Designing a minibinder for 3-oxoadipate enol-lactonase 2

The surface the binder covers on 3-oxoadipate enol-lactonase 2 from Desulfosporosinus acididurans takes in the face of a helix, neighbouring strands and nearby loops. The starting binder has 81 residues. Every structure and outcome here is computed from a model of the interface, and none is measured.

Target sequence: MPTVKVEDITMYYEFHGEKNANSLVIIPGLGTDLTVYKEIINQLSEEFKVLAFDNRGSGRTDKPDIIYTIEMMANDTAKLIRAVGVNRGNILGISLGGRIALGSLL

Starting binder: MEAERELEEIIETVLLIVEEIGDEDFDVMYIIIDADDDFSLSEETIKLLLERLRADPIIGEVTVRPLSPDSRAYVFRVRRR

Predicted complex (target, then binder):
Amino acid sequence: MPTVKVEDITMYYEFHGEKNANSLVIIPGLGTDLTVYKEIINQLSEEFKVLAFDNRGSGRTDKPDIIYTIEMMANDTAKLIRAVGVNRGNILGISLGGRIALGSLL
Amino acid sequence: MEAERELEEIIETVLLIVEEIGDEDFDVMYIIIDADDDFSLSEETIKLLLERLRADPIIGEVTVRPLSPDSRAYVFRVRRR
Repeated sequence: MPTVKVEDITMYYEFHGEKNANSLVIIPGLGTDLTVYKEIINQLSEEFKVLAFDNRGSGRTDKPDIIYTIEMMANDTAKLIRAVGVNRGNILGISLGGRIALGSLL
Repeated sequence: MEAERELEEIIETVLLIVEEIGDEDFDVMYIIIDADDDFSLSEETIKLLLERLRADPIIGEVTVRPLSPDSRAYVFRVRRR
């Protein structure tokens, strides 16, 4: 149900911590979906209104049979952010490793 | 290695997103996660990343701090101009 049309695809997204005023968008790595970040989302949602989503070609987002580029995914994300009503906040990119507790970082 | 390529892709992706969003203010954070003894960012790599970010015309401010005193993970905080 939490989907929105962006360009040629329908993207799946979730908000967590909707009671918080400060928004934070988690940028998933290429070829991943939001389930990879489940623990991080839970930790951050204590302090942020977290937007998480599945990139094109992943999870519950549409998977057109084309070559995916960084520019294409950046455009998808920018349009998703505006479509769901996030106008300001934080954008978080996370490198692999995945085992650090982030709740005390921010 | 693979983690360094992922970091470069994440940085590039985030910078393109900030550019595509336009006039809105978004703080950008990068977190380098040191999962094991196998990966860490060198001081030289951190300096190069900082210089690259500060040189981008859409970027106004960049700061970097370690995640904690003993951590090999770093948080880069980036604001657009």

Each step makes replacements in the incumbent, the best design so far, and is compared with it.

Problem: What do I10->V in the binder's first helix and F26->H in a loop do together?

Solution: Predicted binding is about unchanged, so the starting design stays. I10 lay against target G93, and F26 against I81 and the stretch from V86 to I91. Neither new residue keeps a steady contact. The binder adopts a different pose, so the tie says little about the original contacts.

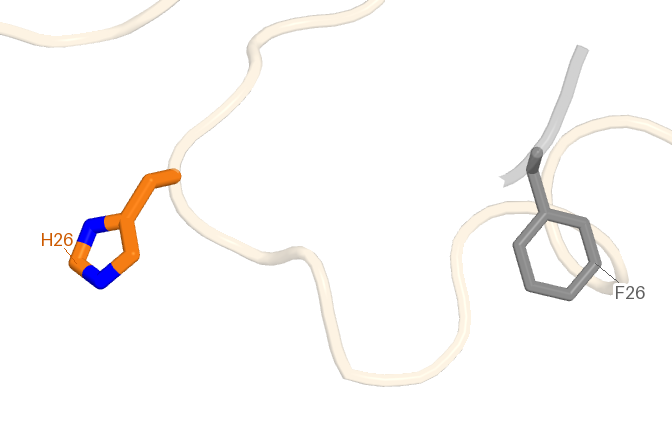
F26->H with the old binder laid onto the new pose and no target residue near enough to draw; close-ups show old side chains gray, new ones orange and target residues blue. Only one of the repeated predictions is pictured each time, with dashes for its possible hydrogen bonds; only those that persist from model to model count as bonds in the text.

Problem: How does the charge reversal E20->K in the first helix fare?

Solution: Predicted affinity holds roughly level, and E20 stays. The glutamate only grazed target N75 and A78. Lysine meets A74 and N75, forms a salt bridge with E71 and has a backbone hydrogen bond to R82. Binder L16 loses E71, which may offset these gains.

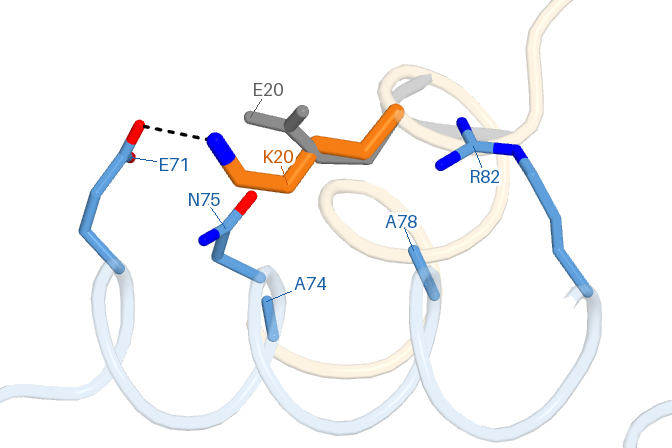
E20->K with target E71, A74, N75, A78 and R82.

Problem: What follows from M29->L in the binder's first strand?

Solution: The prediction hardly moves, and M29 is retained. Leucine rests against target I91, which methionine only brushed, and binder I32 gains L105. This extra nonpolar contact brings no evident benefit.

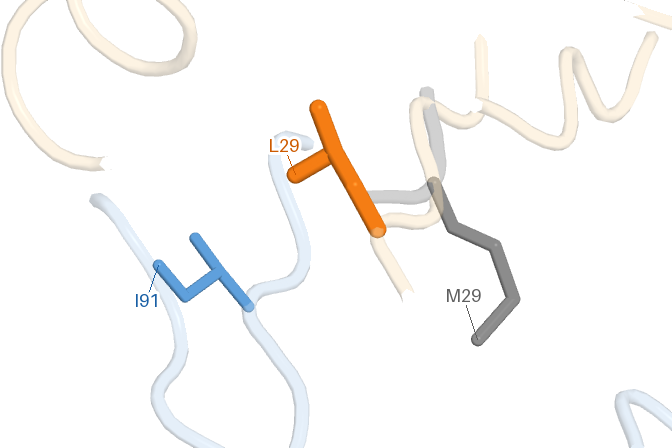
M29->L with target I91, the old binder laid onto the new pose.

Problem: What happens with I17->G and I21->V, both in the first helix?

Solution: Predicted affinity falls, and the pair is dropped. I17 sat against target I27, A74 and T77, while I21 touched A78 and had a backbone hydrogen bond to R82. The variant cannot be placed reliably. Both replacements remove nonpolar bulk and glycine tends to destabilize helices, but their effects cannot be separated.

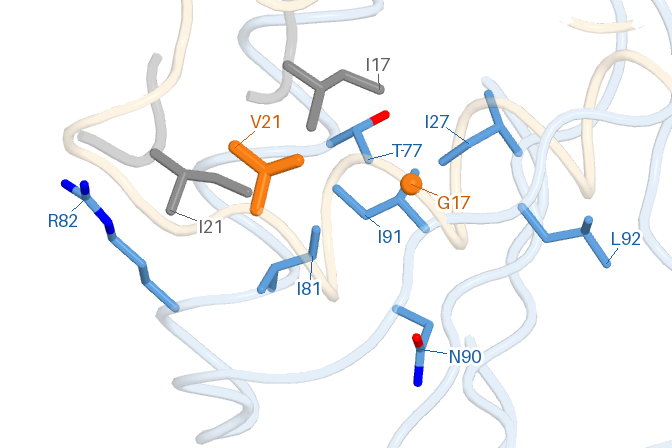
I17->G and I21->V laid onto the earlier pose, with target I27, T77, I81 and R82 among the residues drawn.

Problem: How do E9->I in the first helix and L67->E in a loop compare with the incumbent?

Solution: They come out behind in the prediction and are discarded. E9 contacted target I70 and L67 contacted I100; now the binder's position is uncertain. A charge beside nonpolar I100 could be costly, though E9->I may also contribute.

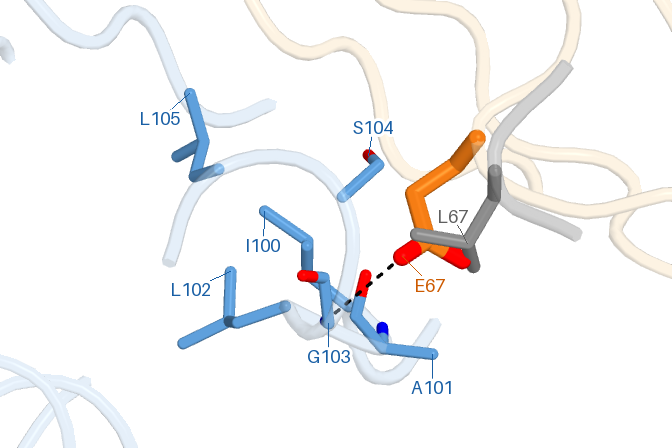
L67->E with target I100 through L105.

Problem: What does I21->L do by itself?

Solution: Predicted affinity rises, making this the incumbent. Isoleucine touched target A78 and had a backbone hydrogen bond to R82, whereas leucine lies against A78, I81 and R82. Binder I32 also gains I94. Branching farther from the backbone probably lets leucine fit this patch better.

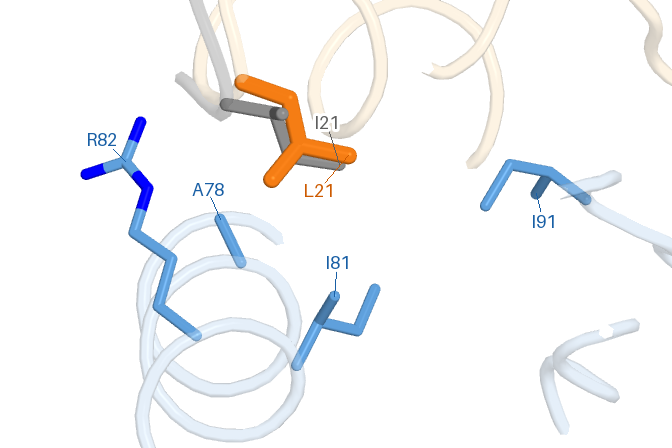
I21->L with target A78, I81, R82 and I91.

Problem: What comes of enlarging two side chains, with V14->L in the first helix and L67->F in the loop?

Solution: The variant is predicted to bind more weakly and is set aside. Position 14 trades target I91 for I27 and G93, and position 67 spreads from L102 to I100, A101 and L105 as well. Binder I10 loses I27, and I32 exchanges I94 for L102 and L105. The added bulk may disturb the fit, through either replacement.

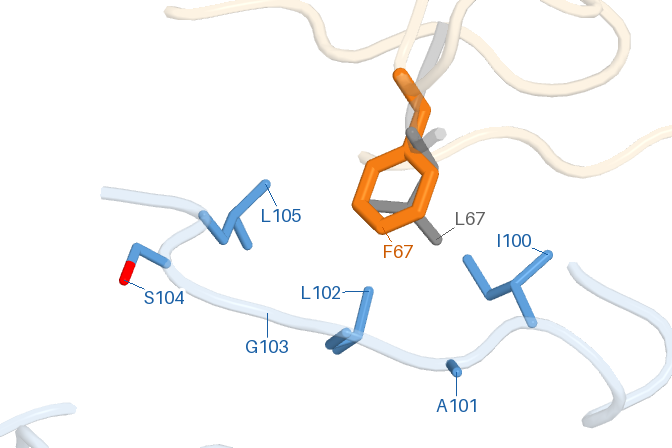
L67->F with target I100 through L105.

Problem: How does E20->K fare with L21 beside it?

Solution: Predicted binding is essentially unchanged, so E20 remains. Glutamate skimmed target N75, A78 and R82, while lysine contacts A74, N75 and A78 and pairs with E71. An exposed salt bridge competes with water, which may limit its value.

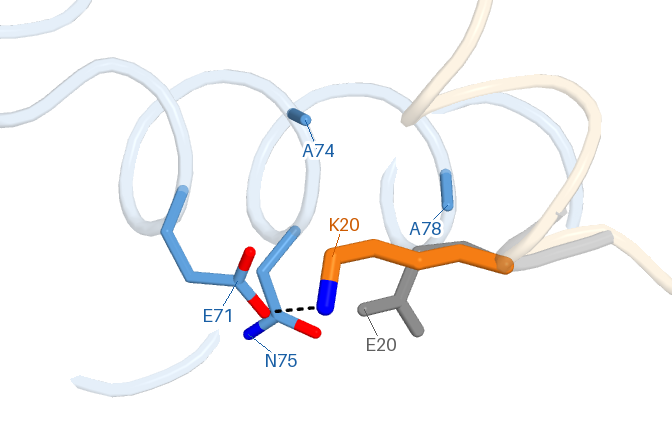
E20->K with target E71, A74, N75 and A78.

Problem: What is the effect of D25->G in a loop together with R77->E in the binder's third strand?

Solution: Predicted binding is improved, and both are carried forward. Glycine gives up the aspartate's contacts with target N87 and R88 but keeps the backbone hydrogen bond to G89. Binder position 77 has no steady contact either way, and I32 gains L105. Glycine might ease the loop's turn, but neither replacement can be credited alone.

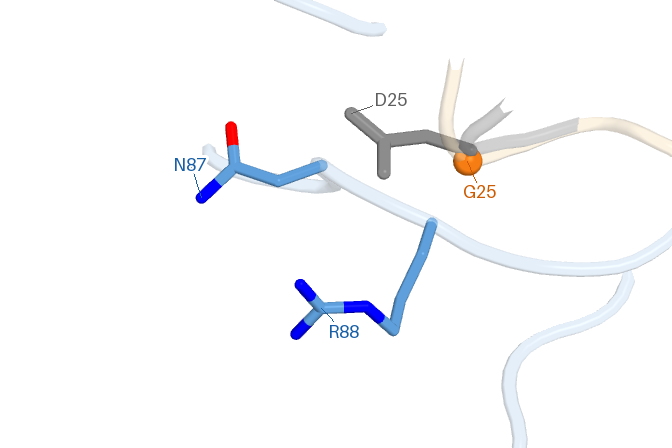
D25->G with target N87 and R88.

Problem: What does L67->F do without a partner?

Solution: Predicted affinity is lower, so L67 stays. Leucine touched target I100, whereas phenylalanine lies on S104 and L105. Binder D34 gains a hydrogen bond to the R99 backbone, but I32 loses I94. That loss also appeared with the earlier F67 variant, suggesting that the ring unsettles the binder's first strand.

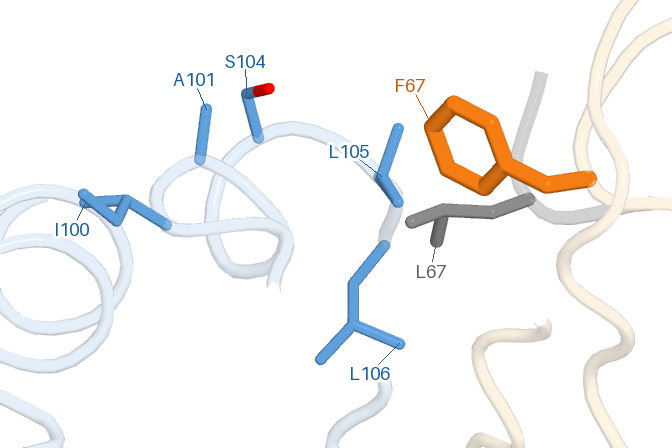
L67->F with target I100, A101, S104, L105 and L106.

Problem: What happens when Y30->A shortens a side chain in the first strand?

Solution: The design comes out behind in the prediction, and Y30 is kept. Tyrosine lay against target N90 and L106, with backbone hydrogen bonds to I91 and G93; alanine retains only the G93 bond. Binder V28 loses its backbone bond to I91, while D27 gains bonds to G89 and I91. The ring apparently helps keep the paired strands aligned.

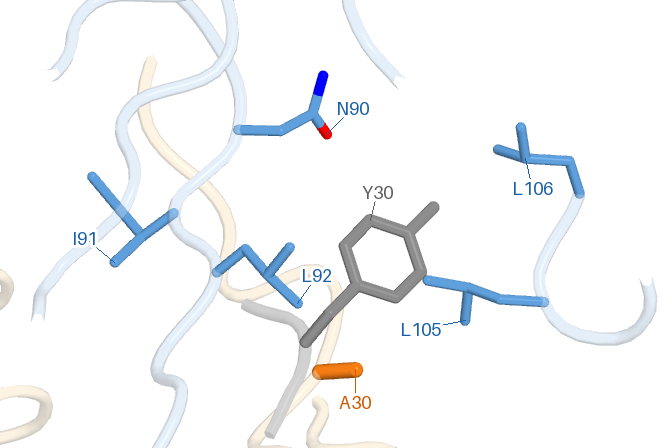
Y30->A with target N90, I91, L92, L105 and L106.

Problem: And what of F26->A in the loop?

Solution: Predicted affinity falls sharply, and the incumbent stands. Phenylalanine nestled among target I81, V86, N87, R88, G89 and I91, of which alanine reaches only I91. A new salt bridge from binder D27 to R88 does not compensate. The ring seems to anchor this pose, which fits the different pose seen when histidine was tried alongside I10->V.

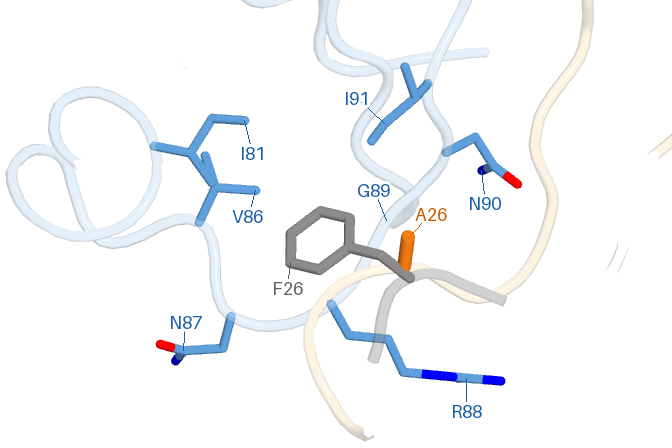
F26->A with target I81 and V86 through I91.

Problem: What do A3->S and E6->R do near the start of the first helix?

Solution: The pair is predicted to bind far more weakly and is dropped. A3 only grazed target L96, and E6 grazed S95 and L96, yet the variant has no dependable placement. Such light contacts do not explain the loss, or show which replacement causes it.

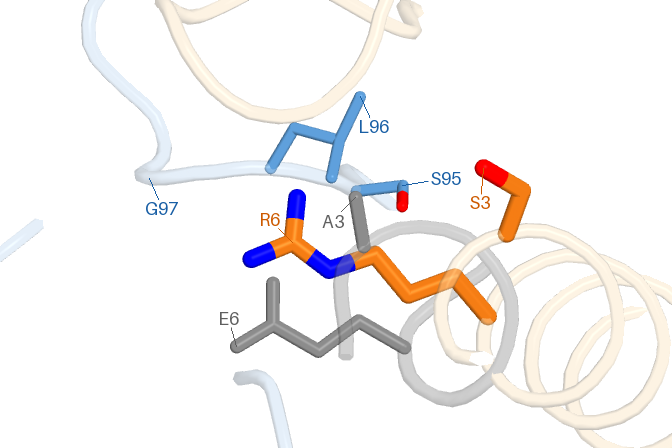
E6->R and A3->S laid onto the earlier pose, with target S95, L96 and G97.

Problem: How does L7->I in the same helix fare?

Solution: Predicted affinity is higher, and I7 joins the incumbent. Both side chains just brush target S95, so the contacts leave the gain unexplained.

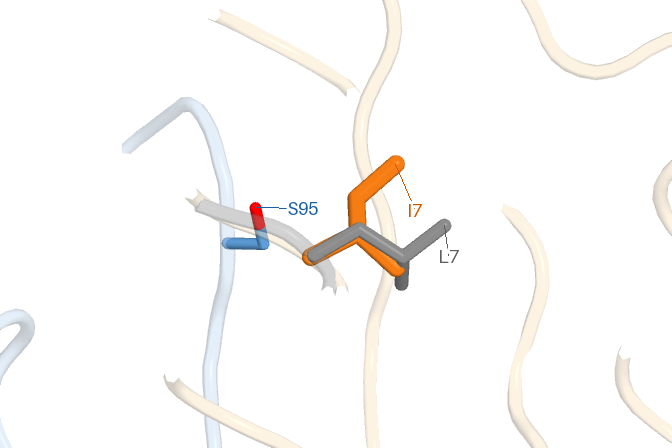
L7->I with target S95.

Problem: What does E20->K do now that the binder carries I7, G25 and E77?

Solution: Predicted binding is greatly reduced, so E20 stays. Glutamate rests on target A78 here, and with lysine the model cannot settle on a placement. The contacts offer no reason, but a replacement that is neutral in one background can evidently be costly in another.

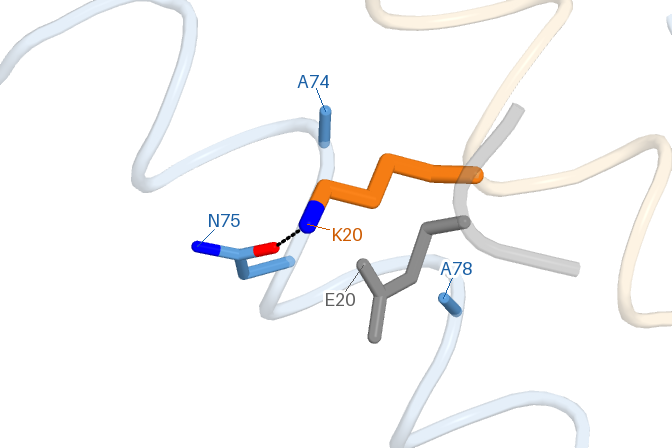
E20->K with target A74, N75 and A78.

Problem: What results from L16->T in the first helix with D34->P in a loop?

Solution: The variant roughly ties in the prediction and is not adopted. Threonine keeps target A74 but loses leucine's contacts with I70 and E71. Proline, lacking an amide hydrogen, forfeits the backbone bond to S95, yet lies against I94 and S95 as well as L96 and I100. Binder E12 also no longer sits close to like-charged E71. Gains and losses may cancel.

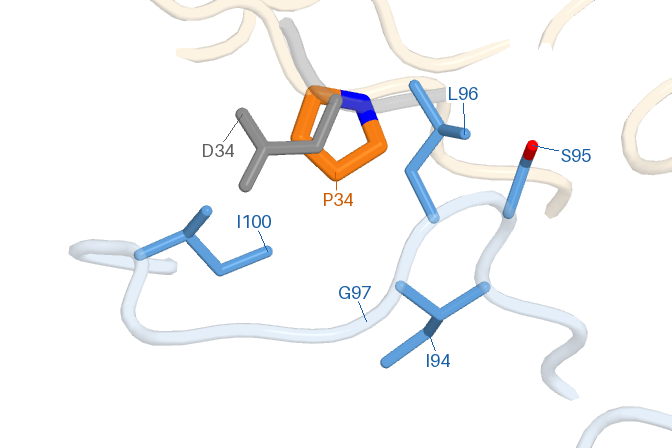
D34->P with target I94, S95, L96, G97 and I100.

Problem: What happens when L21->D puts a charge in the first helix?

Solution: Predicted affinity falls, and L21 is retained. Aspartate forms a salt bridge with target R82 but gives up leucine's contacts with A78 and I81. Binder V14 also loses I27. Covering this nonpolar patch appears to be worth more than pairing the charges.

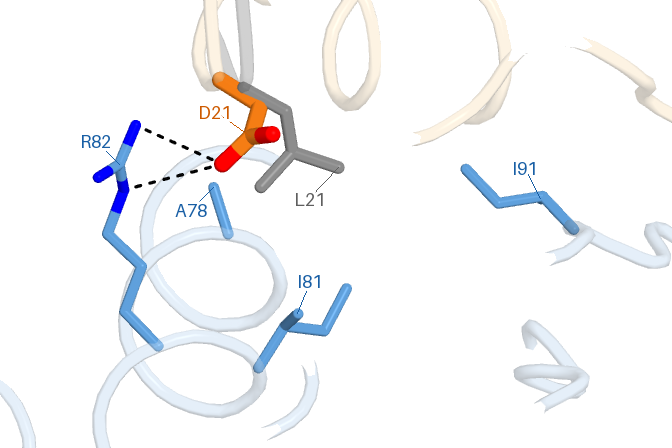
L21->D with target A78, I81, R82 and I91.

Problem: What does the larger side chain of A3->F do?

Solution: Predicted binding stays about the same, and A3 remains. Alanine and phenylalanine both touch target L96, and the ring finds no new partner.

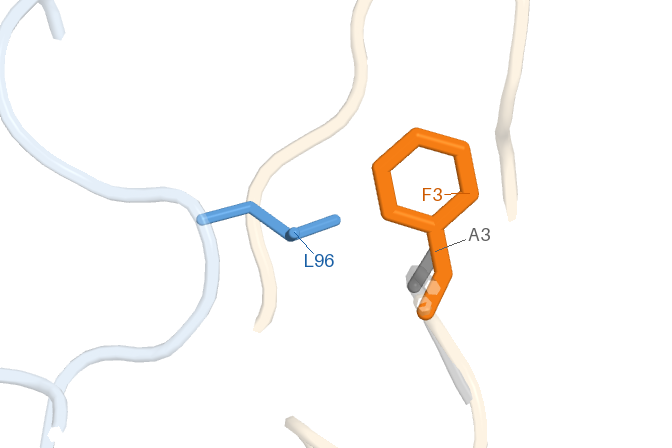
A3->F with target L96.

The best design overall carries L7->I, I21->L, D25->G and R77->E. It is predicted to bind far more tightly than the start, with a confidently modelled interface.

Final binder: MEAEREIEEIIETVLLIVEELGDEGFDVMYIIIDADDDFSLSEETIKLLLERLRADPIIGEVTVRPLSPDSRAYVFEVRRR

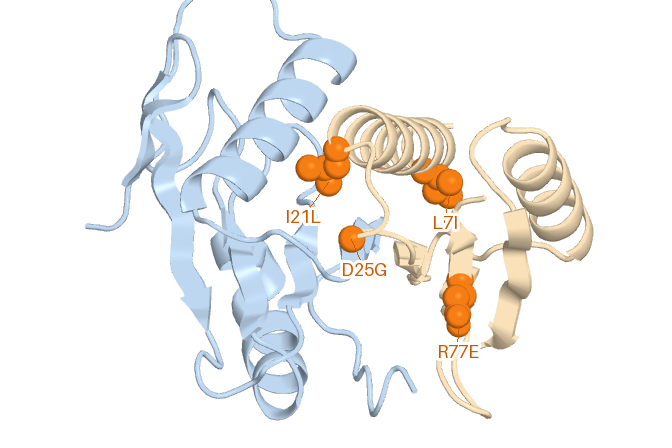
The final complex, target pale blue and binder pale orange, with side chains that differ from the start as orange spheres.

The predictions favor a binder that pairs a strand with the target's backbone and lays a helix alongside. Binder G25, V28, Y30, I32 and D34 make backbone hydrogen bonds along target G89 to S95, apparently supported by the ring of Y30. Nonpolar I10, V14 and I17 gather around target I27, though none was tested alone. The favored side chains are leucine at 21 against A78 and I81, phenylalanine at 26 between I81 and I91, and leucine at 67 near I100 and L102. Isoleucine at 7 and the G25 and E77 pair are also favored, for unclear reasons.

The predictions argue against alanine at 26 or 30, phenylalanine at 67, aspartate at 21 and, in the final background, lysine at 20. They also disfavor the pairs G17 with V21, I9 with E67, and S3 with R6. No variant that adds a salt bridge comes out ahead in the prediction, so well-fitted nonpolar contact appears to be the better priority on this surface.